Designing a nanobody against a COQ10 START domain protein

How does a binder grip a surface where greasy side chains sit beside lysines and loop backbone? Leucine and phenylalanine invite nonpolar cover, backbone groups invite hydrogen bonds, and lysine offers both a charged tip and a hydrocarbon stem. Our site has all of these and belongs to a coenzyme Q-binding protein COQ10 START domain-containing protein from Pseudomonadota.

Target sequence: MDKEIKFSKVLNVSQKKAFEVVSNFEKYKEFIPGCKNSSLIERKHSVEVGCLEFNILGKEYYIESKNILSEDSIEINQIKGPFENFKGTWMVKKENDDSCKIDFHASFRLPFLLNALTPQPLIDKFSNVVIDSFIKRVI

Starting nanobody: QVQLQESGGGLVQAGGSLRLSCAVSGITYTIDIFYWYRQAPGKQRELVAIIAEDGTTYYADSAKGRFTISRDNTKNTVYLQMDNLKPEDTAVYYCNAVYLFDSYWGQGTQVTVSS

Computed backbone of the complex, before any changes:
């Protein structure tokens, strides 16, 4: 059973500033709740491979992702980690010089045990806290 | 200040039963997941049972059929009913309560099963 995260908000900050925050993977450990470590493994042009170590629901996880960046978007694909069929996307569109619209969408499937213990309302509760941390970092 | 109070441990004869409890105080929210772990002398801490907010449970193989985890969300309290106890169940039992990214541990309660 797939889980989903959707978020959309207009912020009174420049597109460039907002994109710098969401794209700076190595700094996630500084402000994302539960993120114990974040590091870059490889960068080639618009493609980055990075890893995260985080603690969620009392368990530690290791995730490795391949991120494909454009001027206004990031496509996130899991290489290693607990999720099945993970797909994630940031979109940061310019509204004017001093505002932008941030969209985030992710869908994934959890292994059987984690799926049974992590219903969609709990996913929503976690994602709201994480998203608020991104917003606070941007503004 | 969040506090966990574990109780119900003690000495019991093999084949007997104990009921552990762990109450969380100092919070205004419902705990997402409770874990019971145990640690015998000289061994690593091992998972015994899990219960989520909606009552979904998981049991380690060593606990299946003998132990029952339950919770009372209005009291933020988790229970572990342990039946048909064996000497190898002797350990310190730990309650772990988790809310989002926050994890709280009890001090542990000793369970000793004599033959």
């Amino acid at each position: 059973m797939d889980k989903e995260i959707k978020f959309s908000k207009v912020l009174n900050v420049s597109q460039k500033k907002a994109f710098e925050v969401v794209s700076n993977f190595e700094k996630y450990k500084e402000f994302i709740p539960g993120c114990k470590n974040s590091s870059l493994i490889e960068r080639k042009h618009s493609v980055e491979v990075g890893c995260l170590e985080f603690n969620i629901l009392g368990k530690e996880y290791y995730i490795e992702s391949k991120n494909i960046l454009s001027e206004d978007s990031i496509e996130i694909n899991q290489i290693k980690g607990p999720f099945e069929n993970f797909k994630g996307t940031w979109m940061v569109k310019k509204e004017n010089d001093d505002s932008c619209k941030i969209d985030f969408h992710a869908s994934f499937r959890l292994p059987f045990l984690l799926n049974a213990l992590t219903p969609q309302p709990l996913i929503d509760k976690f994602s709201n806290v994480v998203i608020d941390s991104f917003i606070k970092r941007v503004i | 200040q969040v506090q966990l109070q574990e109780s119900g441990g003690g000495l019991v004869q093999a084949g007997g039963s104990l009921r552990l409890s762990c109450a969380v105080s100092g919070i205004t929210y419902t705990i997402d997941i409770f874990y019971w772990y145990r640690q015998a002398p000289g061994k690593q801490r091992e998972l015994v049972a899990i219960i989520a907010e909606d009552g979904t449970t998981y049991y380690a193989d060593s606990a299946k059929g003998r132990f029952t985890i339950s919770r009372d969300n209005t009291k933020n309290t988790v229970y572990l009913q342990m039946d048909n106890l064996k000497p190898e169940d002797t350990a310190v039992y730990y309650c772990n309560a988790v809310y989002l990214f926050d994890s709280y541990w009890g001090q542990g309660t000793q369970v000793t099963v004599s033959s």

Every structure and every verdict on binding here is computed, not measured. Numbering runs sequentially along each chain, without an antibody scheme. Each variant makes swaps in the parent sequence, meaning the best binder so far, whose three recognition loops are CDR1, CDR2 and CDR3.

1. Binder Asp32 in CDR1 touches target Leu122 and forms a salt bridge with target Lys125, against which binder Tyr99 in CDR3 also rests. Could Asp32Gln with Tyr99Met cost the binder some grip? Result: Yes, the predicted grip loosens, and the parent stays. No reliable pose emerges, so we cannot say which swap is responsible.

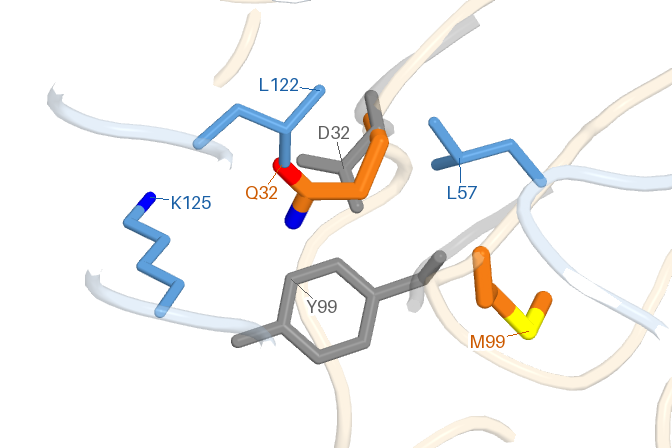
Asp32Gln and Tyr99Met near target Leu57, Leu122 and Lys125, with old side chains gray, new ones orange and target residues blue. Only one of the repeated predictions is pictured each time, with dashes for its possible hydrogen bonds; some don't hold up in repeat predictions, and the text doesn't count them.

2. In CDR3, Leu100 lies against target Lys125 and Phe126, while binder Phe101 meets target Pro33, Gly34, Ile56, Phe126 and Val129. Would you expect Leu100Asp with Phe101Ile to loosen the hold? Result: Yes, the modelled hold loosens greatly, and both are dropped. The pose is uncertain, but putting charge beside a largely nonpolar patch and removing a broad ring could each be costly.

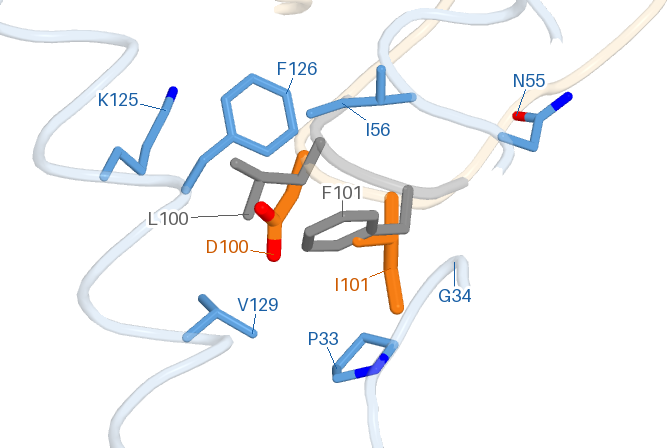
Leu100Asp and Phe101Ile, overlaid on the parent's pose, near target Pro33, Ile56, Lys125 and Phe126.

3. Tyr29 in CDR1 makes no lasting contact, and Thr56 in CDR2 only grazes target Ala116 and Leu117. True or false: with Tyr29Phe and Thr56Ser, the variant binds less well than its parent? Result: False; it is predicted to bind about as well, and the parent is retained. Binder Phe29 still has no steady partner and Ser56 just brushes target Leu117, so probably little is at stake.

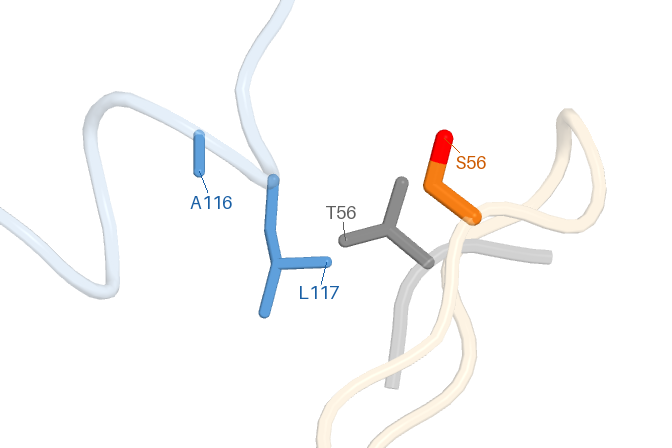
Thr56Ser beside target Ala116 and Leu117.

4. Ile50 in CDR2 rests on target Leu117, and binder Leu100 on target Lys125 and Phe126. In what direction, if any, would Ile50Met with Leu100Ile move binding? Result: Downward, by prediction, so the parent stands. The variant cannot be placed with confidence. Isoleucine branches nearer the backbone than leucine and may fit the target helix poorly, though Ile50Met could equally be responsible.

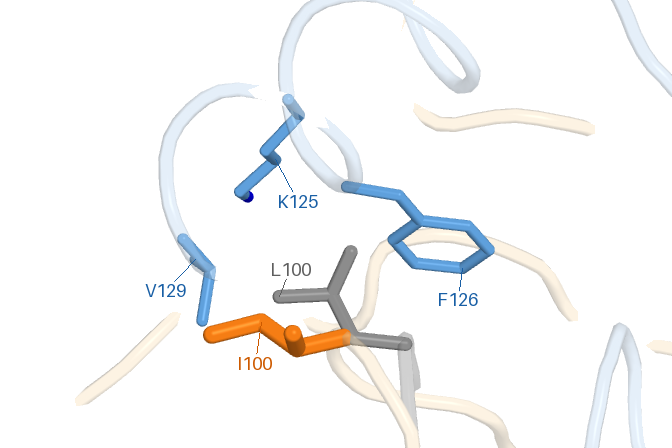
Leu100Ile beside target Lys125, Phe126 and Val129.

5. Tyr58 in CDR2 touches target Leu113. In CDR3, Val98 touches target Leu57 and Gly58, and Leu100 touches target Lys125 and Phe126. How would you rate Tyr58His, Val98Ala and Leu100Met together? Result: Beneficial, the prediction says, and this becomes the parent sequence. Binder Met100 keeps leucine's partners, reaches target Val129 and makes a backbone-to-backbone hydrogen bond with target Leu57. Binder His58 keeps target Leu113, Ala98 keeps only target Leu57, and Asp32 trades target Leu122 for Leu57. Flexible methionine and smaller alanine may help the loop settle, but no swap earns credit alone.

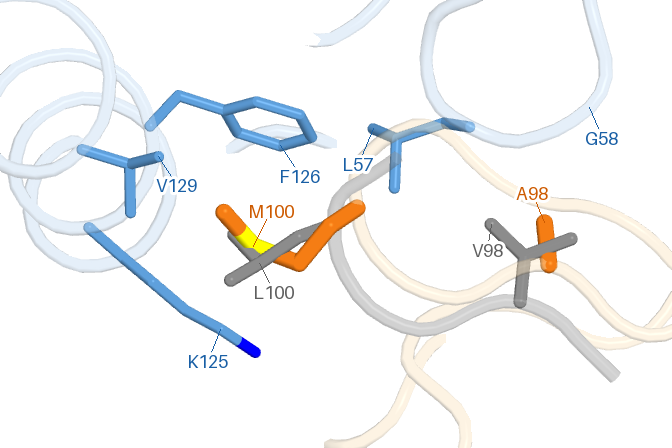
Leu100Met and Val98Ala near target Leu57, Gly58, Phe126 and Val129.

6. Tyr35 in CDR1 hydrogen-bonds to the backbone of target Leu57, while Asp54 in CDR2 has no regular partner. What is the net effect of Tyr35Ser with Asp54Trp? Result: A net loss in predicted binding, so neither is kept. Binder Trp54 gains target Pro119 and Leu122, but Ser35 loses steady contact. Serine is probably too short to make tyrosine's bond, and the new packing apparently fails to compensate.

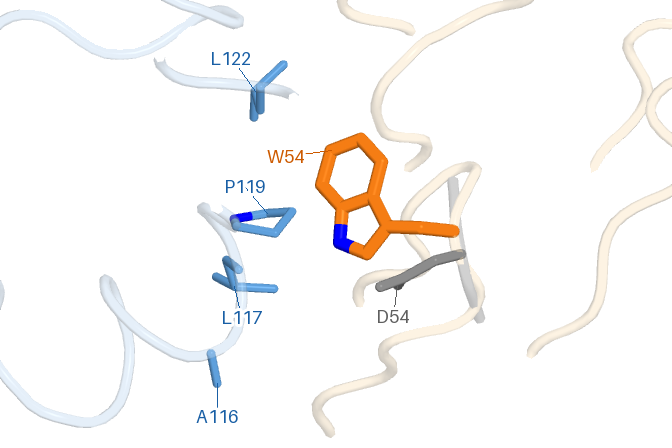
Asp54Trp near target Pro119 and Leu122.

7. Binder Tyr35 bonds to the backbone of target Leu57, and binder Tyr99 leans on target Lys125. Could Tyr35Gln with Tyr99Asp cost some grip? Result: Yes, the computed grip loosens sharply, and the parent stays. An acid near lysine sounds attractive, but losing two rings may matter more. Without a dependable pose, that remains a guess.

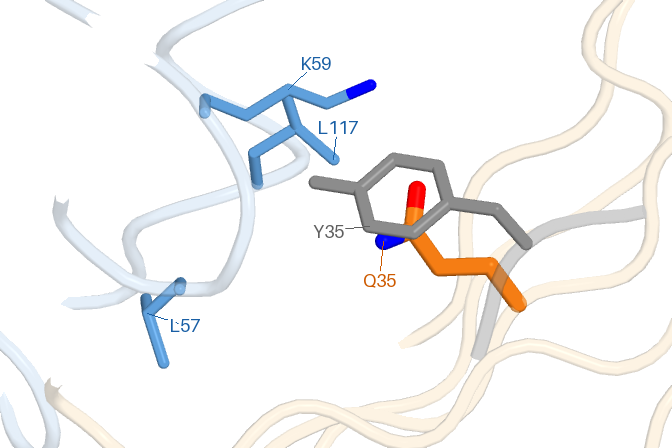
Tyr35Gln near target Leu57, Lys59 and Leu117.

8. Take the same two binder tyrosines, facing target Leu57 and Lys125, plus binder Phe101, nestled among target Pro33, Ile56, Phe126 and their neighbours. Would you expect Tyr35Leu, Tyr99Gln and Phe101Trp to loosen the hold? Result: Yes, the predicted hold is far looser, and all three are discarded. The arrangement is unresolved. Leucine's side chain cannot hydrogen-bond and tryptophan may crowd its niche, but the effects cannot be separated.

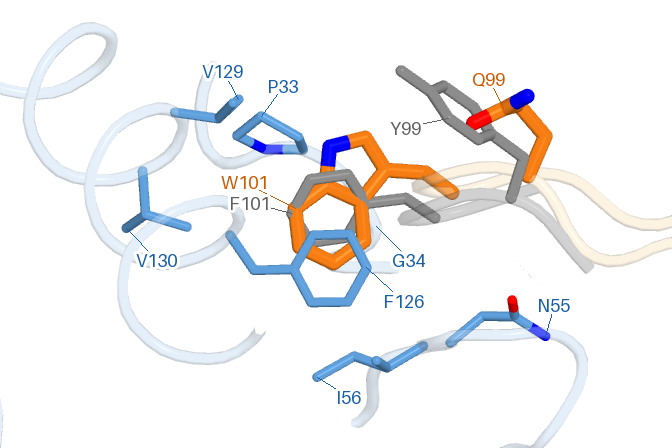
Phe101Trp and Tyr99Gln with target Pro33, Ile56, Phe126 and Val129.

9. Binder Asp54 has no steady contact, whereas binder Met100 lies across target Lys125, Phe126 and Val129 and bonds to target Leu57 through its backbone. True or false: with Asp54Lys and Met100Asn, binding falls below the parent's? Result: True; predicted binding is much weaker, and the parent remains. No trustworthy pose is available, but short, polar asparagine plausibly covers this nonpolar patch badly. The charge reversal may also contribute.

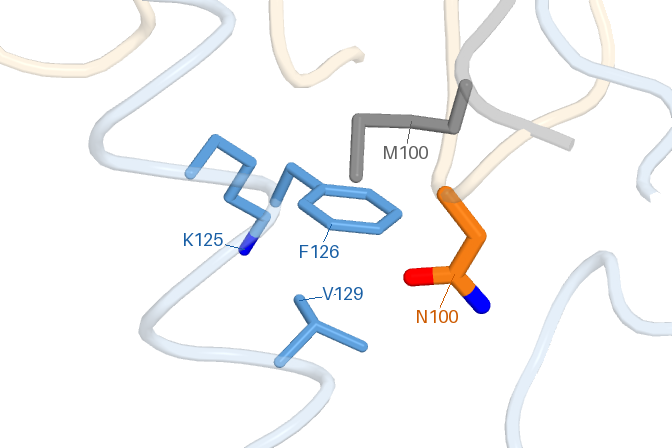
Met100Asn beside target Lys125, Phe126 and Val129.

10. Within CDR3, Ala98 touches target Leu57, Met100 spans target Lys125, Phe126 and Val129, and Ser103 skims target Gly58. Which way, if any, would Ala98Gln, Met100Ile and Ser103Leu move binding? Result: Steeply downward in the prediction, so none carries forward. The new contacts are unknown, though two bulkier residues and a branched one might keep the loop from seating.

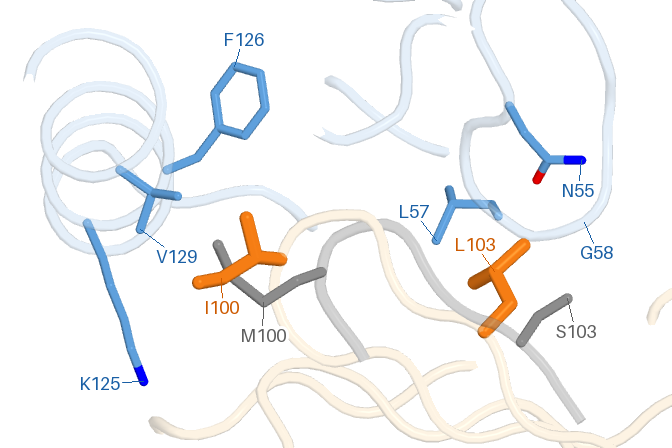
Met100Ile and Ser103Leu near target Leu57, Gly58, Phe126 and Val129.

11. Ile33 in CDR1 and Ala98 in CDR3 both touch target Leu57, while binder Met100 extends to target Val129. How would you rate Ile33Leu, Ala98Val and Met100Leu? Result: Harmful, as modelled, and the parent is unchanged. Binder Leu33 keeps target Leu57, Val98 regains target Gly58, and Asp32 regains target Leu122. Binder Leu100 retains the backbone hydrogen bond but misses target Val129, so lost reach is one possible cause.

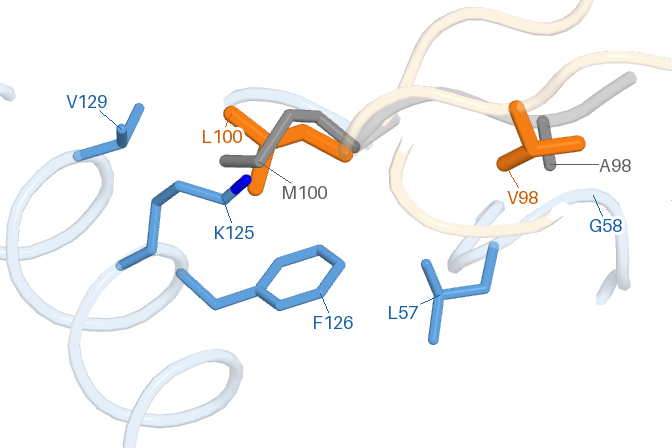
Met100Leu and Ala98Val near target Leu57, Gly58 and Val129.

12. Binder Tyr35 bonds to the backbone of target Leu57, and binder His58 sits against target Leu113. What is the net effect of Tyr35Ile with His58Phe? Result: A net loss in computed binding, and we keep the parent. Binder Phe58 still meets target Leu113, but Ile35 has no lasting contact and Phe101 loses target Ile56. The missing hydrogen bond is a likely contributor.

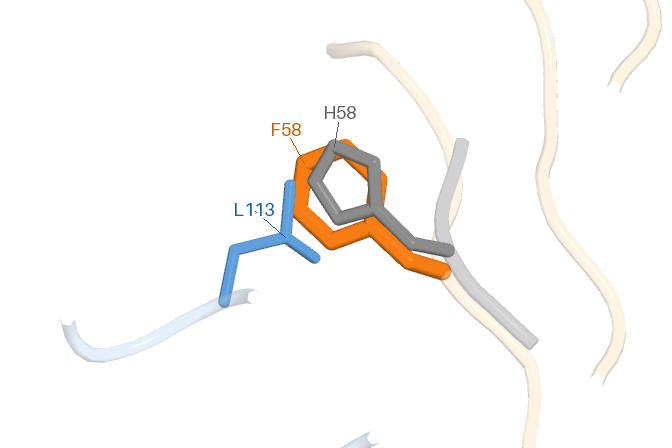
His58Phe beside target Leu113.

13. Binder Asp32 touches target Leu57 and pairs with the charge of target Lys125, and in this parent binder Thr56 rests on target Ala116 and Leu117. Could Asp32Glu with Thr56Val cost some grip? Result: No, the predicted grip tightens, giving a new parent sequence. Binder Glu32 keeps both interactions, Val56 retains only target Ala116, and Tyr99 gains a hydrogen bond to target Lys125. The longer acid may position that lysine better, or valine may better suit its nonpolar neighbour.

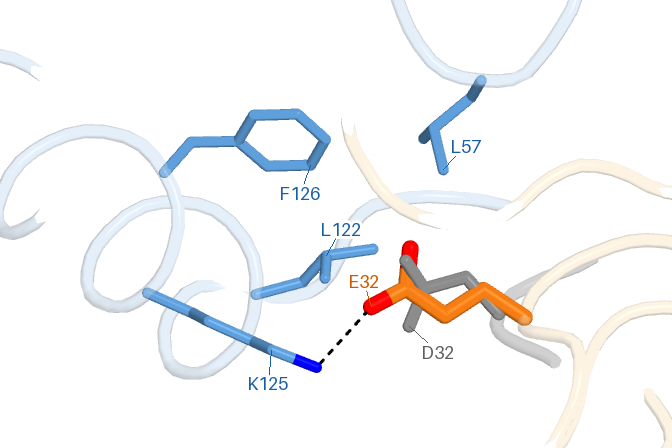
Asp32Glu near target Leu57, Leu122 and Lys125.

14. Binder His58 touches target Leu113, Phe101 fills the niche around target Pro33, Ile56 and Phe126, and Ser103 grazes target Gly58. Would you expect His58Phe, Phe101Met and Ser103Pro to loosen the hold? Result: Yes, the modelled hold weakens greatly, and the variant is set aside. With no convincing pose, we can only suspect the lost ring at binder position 101 or proline's constraint on the CDR3 backbone.

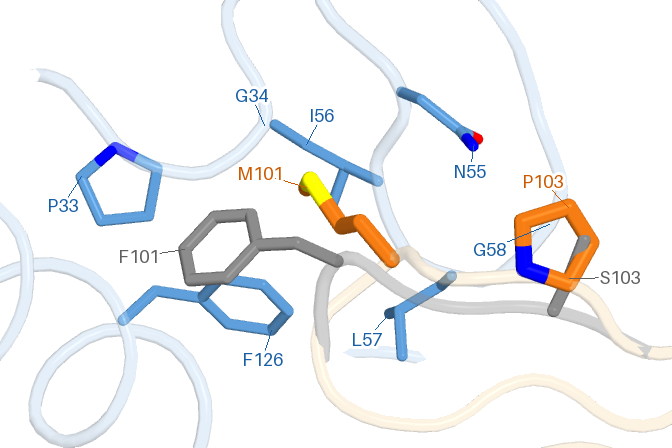
Phe101Met and Ser103Pro, overlaid on the parent's pose, near target Pro33, Ile56, Gly58 and Phe126.

15. Binder Glu32 forms a salt bridge with target Lys125, and both it and binder Ile33 touch target Leu57. True or false: with Glu32Leu and Ile33Met, the variant no longer binds as well as its parent? Result: False; it is predicted to bind better and becomes the parent sequence. Binder Leu32 lies against target Leu57, Leu122 and Lys125, while binder Met33 spans target Leu57 and Leu117. The salt bridge and the hydrogen bond from binder Tyr99 both disappear, suggesting that broader nonpolar cover outweighs them.

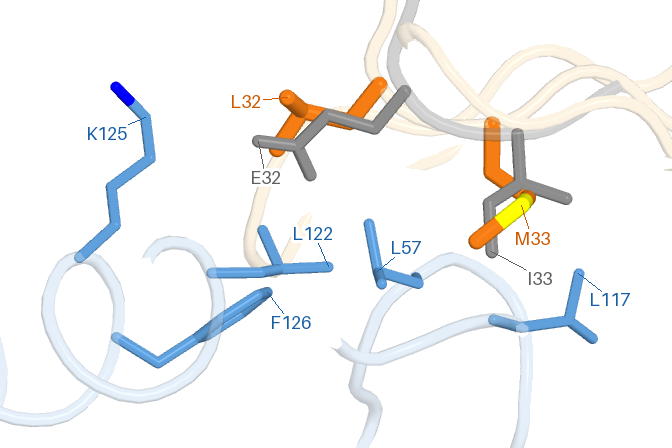
Glu32Leu and Ile33Met near target Leu57, Leu117, Leu122 and Lys125.

16. Binder Met33 touches target Leu57 and Leu117, and binder Met100 covers target Lys125, Phe126 and Val129. In what direction, if any, would Met33Leu with Met100Leu move binding? Result: Downward, as computed, so both methionines stay. Binder Leu33 keeps the same partners, but Leu100 again misses target Val129, and Leu32 loses target Lys125. Reach at binder position 100 may matter, although both returns to leucine there also put leucine at 33.

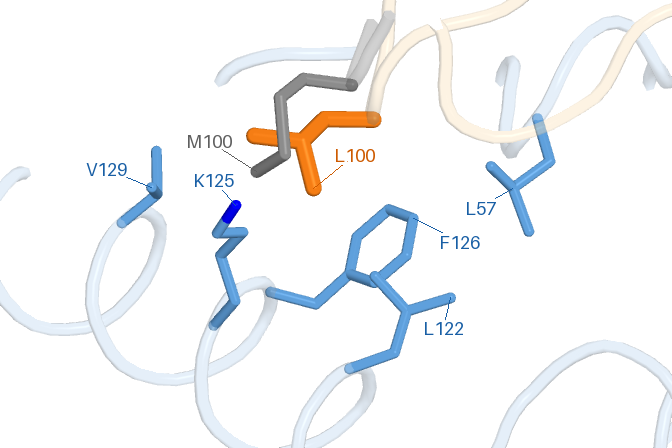
Met100Leu near target Leu57, Lys125, Phe126 and Val129.

The best design overall is variant 15, predicted to bind far better than the start and modelled with a confident interface. It carries Asp32Leu, Ile33Met, Thr56Val, Tyr58His, Val98Ala and Leu100Met.

Final sequence: QVQLQESGGGLVQAGGSLRLSCAVSGITYTILMFYWYRQAPGKQRELVAIIAEDGVTHYADSAKGRFTISRDNTKNTVYLQMDNLKPEDTAVYYCNAAYMFDSYWGQGTQVTVSS

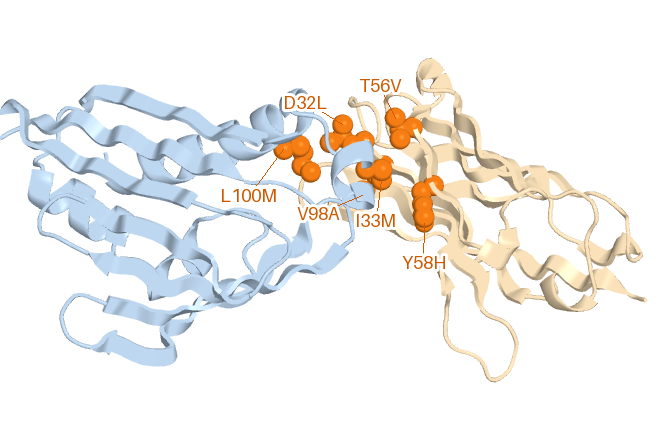
The final complex, with the target pale blue, the binder pale orange and side chains that differ from the start as orange spheres.

So what does this target want? Because swaps always come in groups, each preference is an inference. In CDR3, the predictions favor Phe101 in the niche formed by target Pro33, Gly34, Ile56, Phe126 and Val129. Next to it they favor long, unbranched Met100, which reaches target Val129 while its backbone bonds to target Leu57, along with small Ala98 and with Tyr99 against target Lys125.

In CDR1, they favor nonpolar Leu32 and Met33 over target Leu57, Leu117 and Leu122, even at the price of a salt bridge, and Tyr35 for its hydrogen bond to the backbone of target Leu57. Binder Ile50, Val56 and His58 cover target Leu117, Ala116 and Leu113 respectively, while framework Tyr37, never varied, hydrogen-bonds to target Lys59.

The predictions disfavor every variant that replaces binder Tyr35, Tyr99 or Phe101, or puts aspartate, asparagine or isoleucine at position 100. What they favor is keeping those rings and extending well-fitted nonpolar contact around them.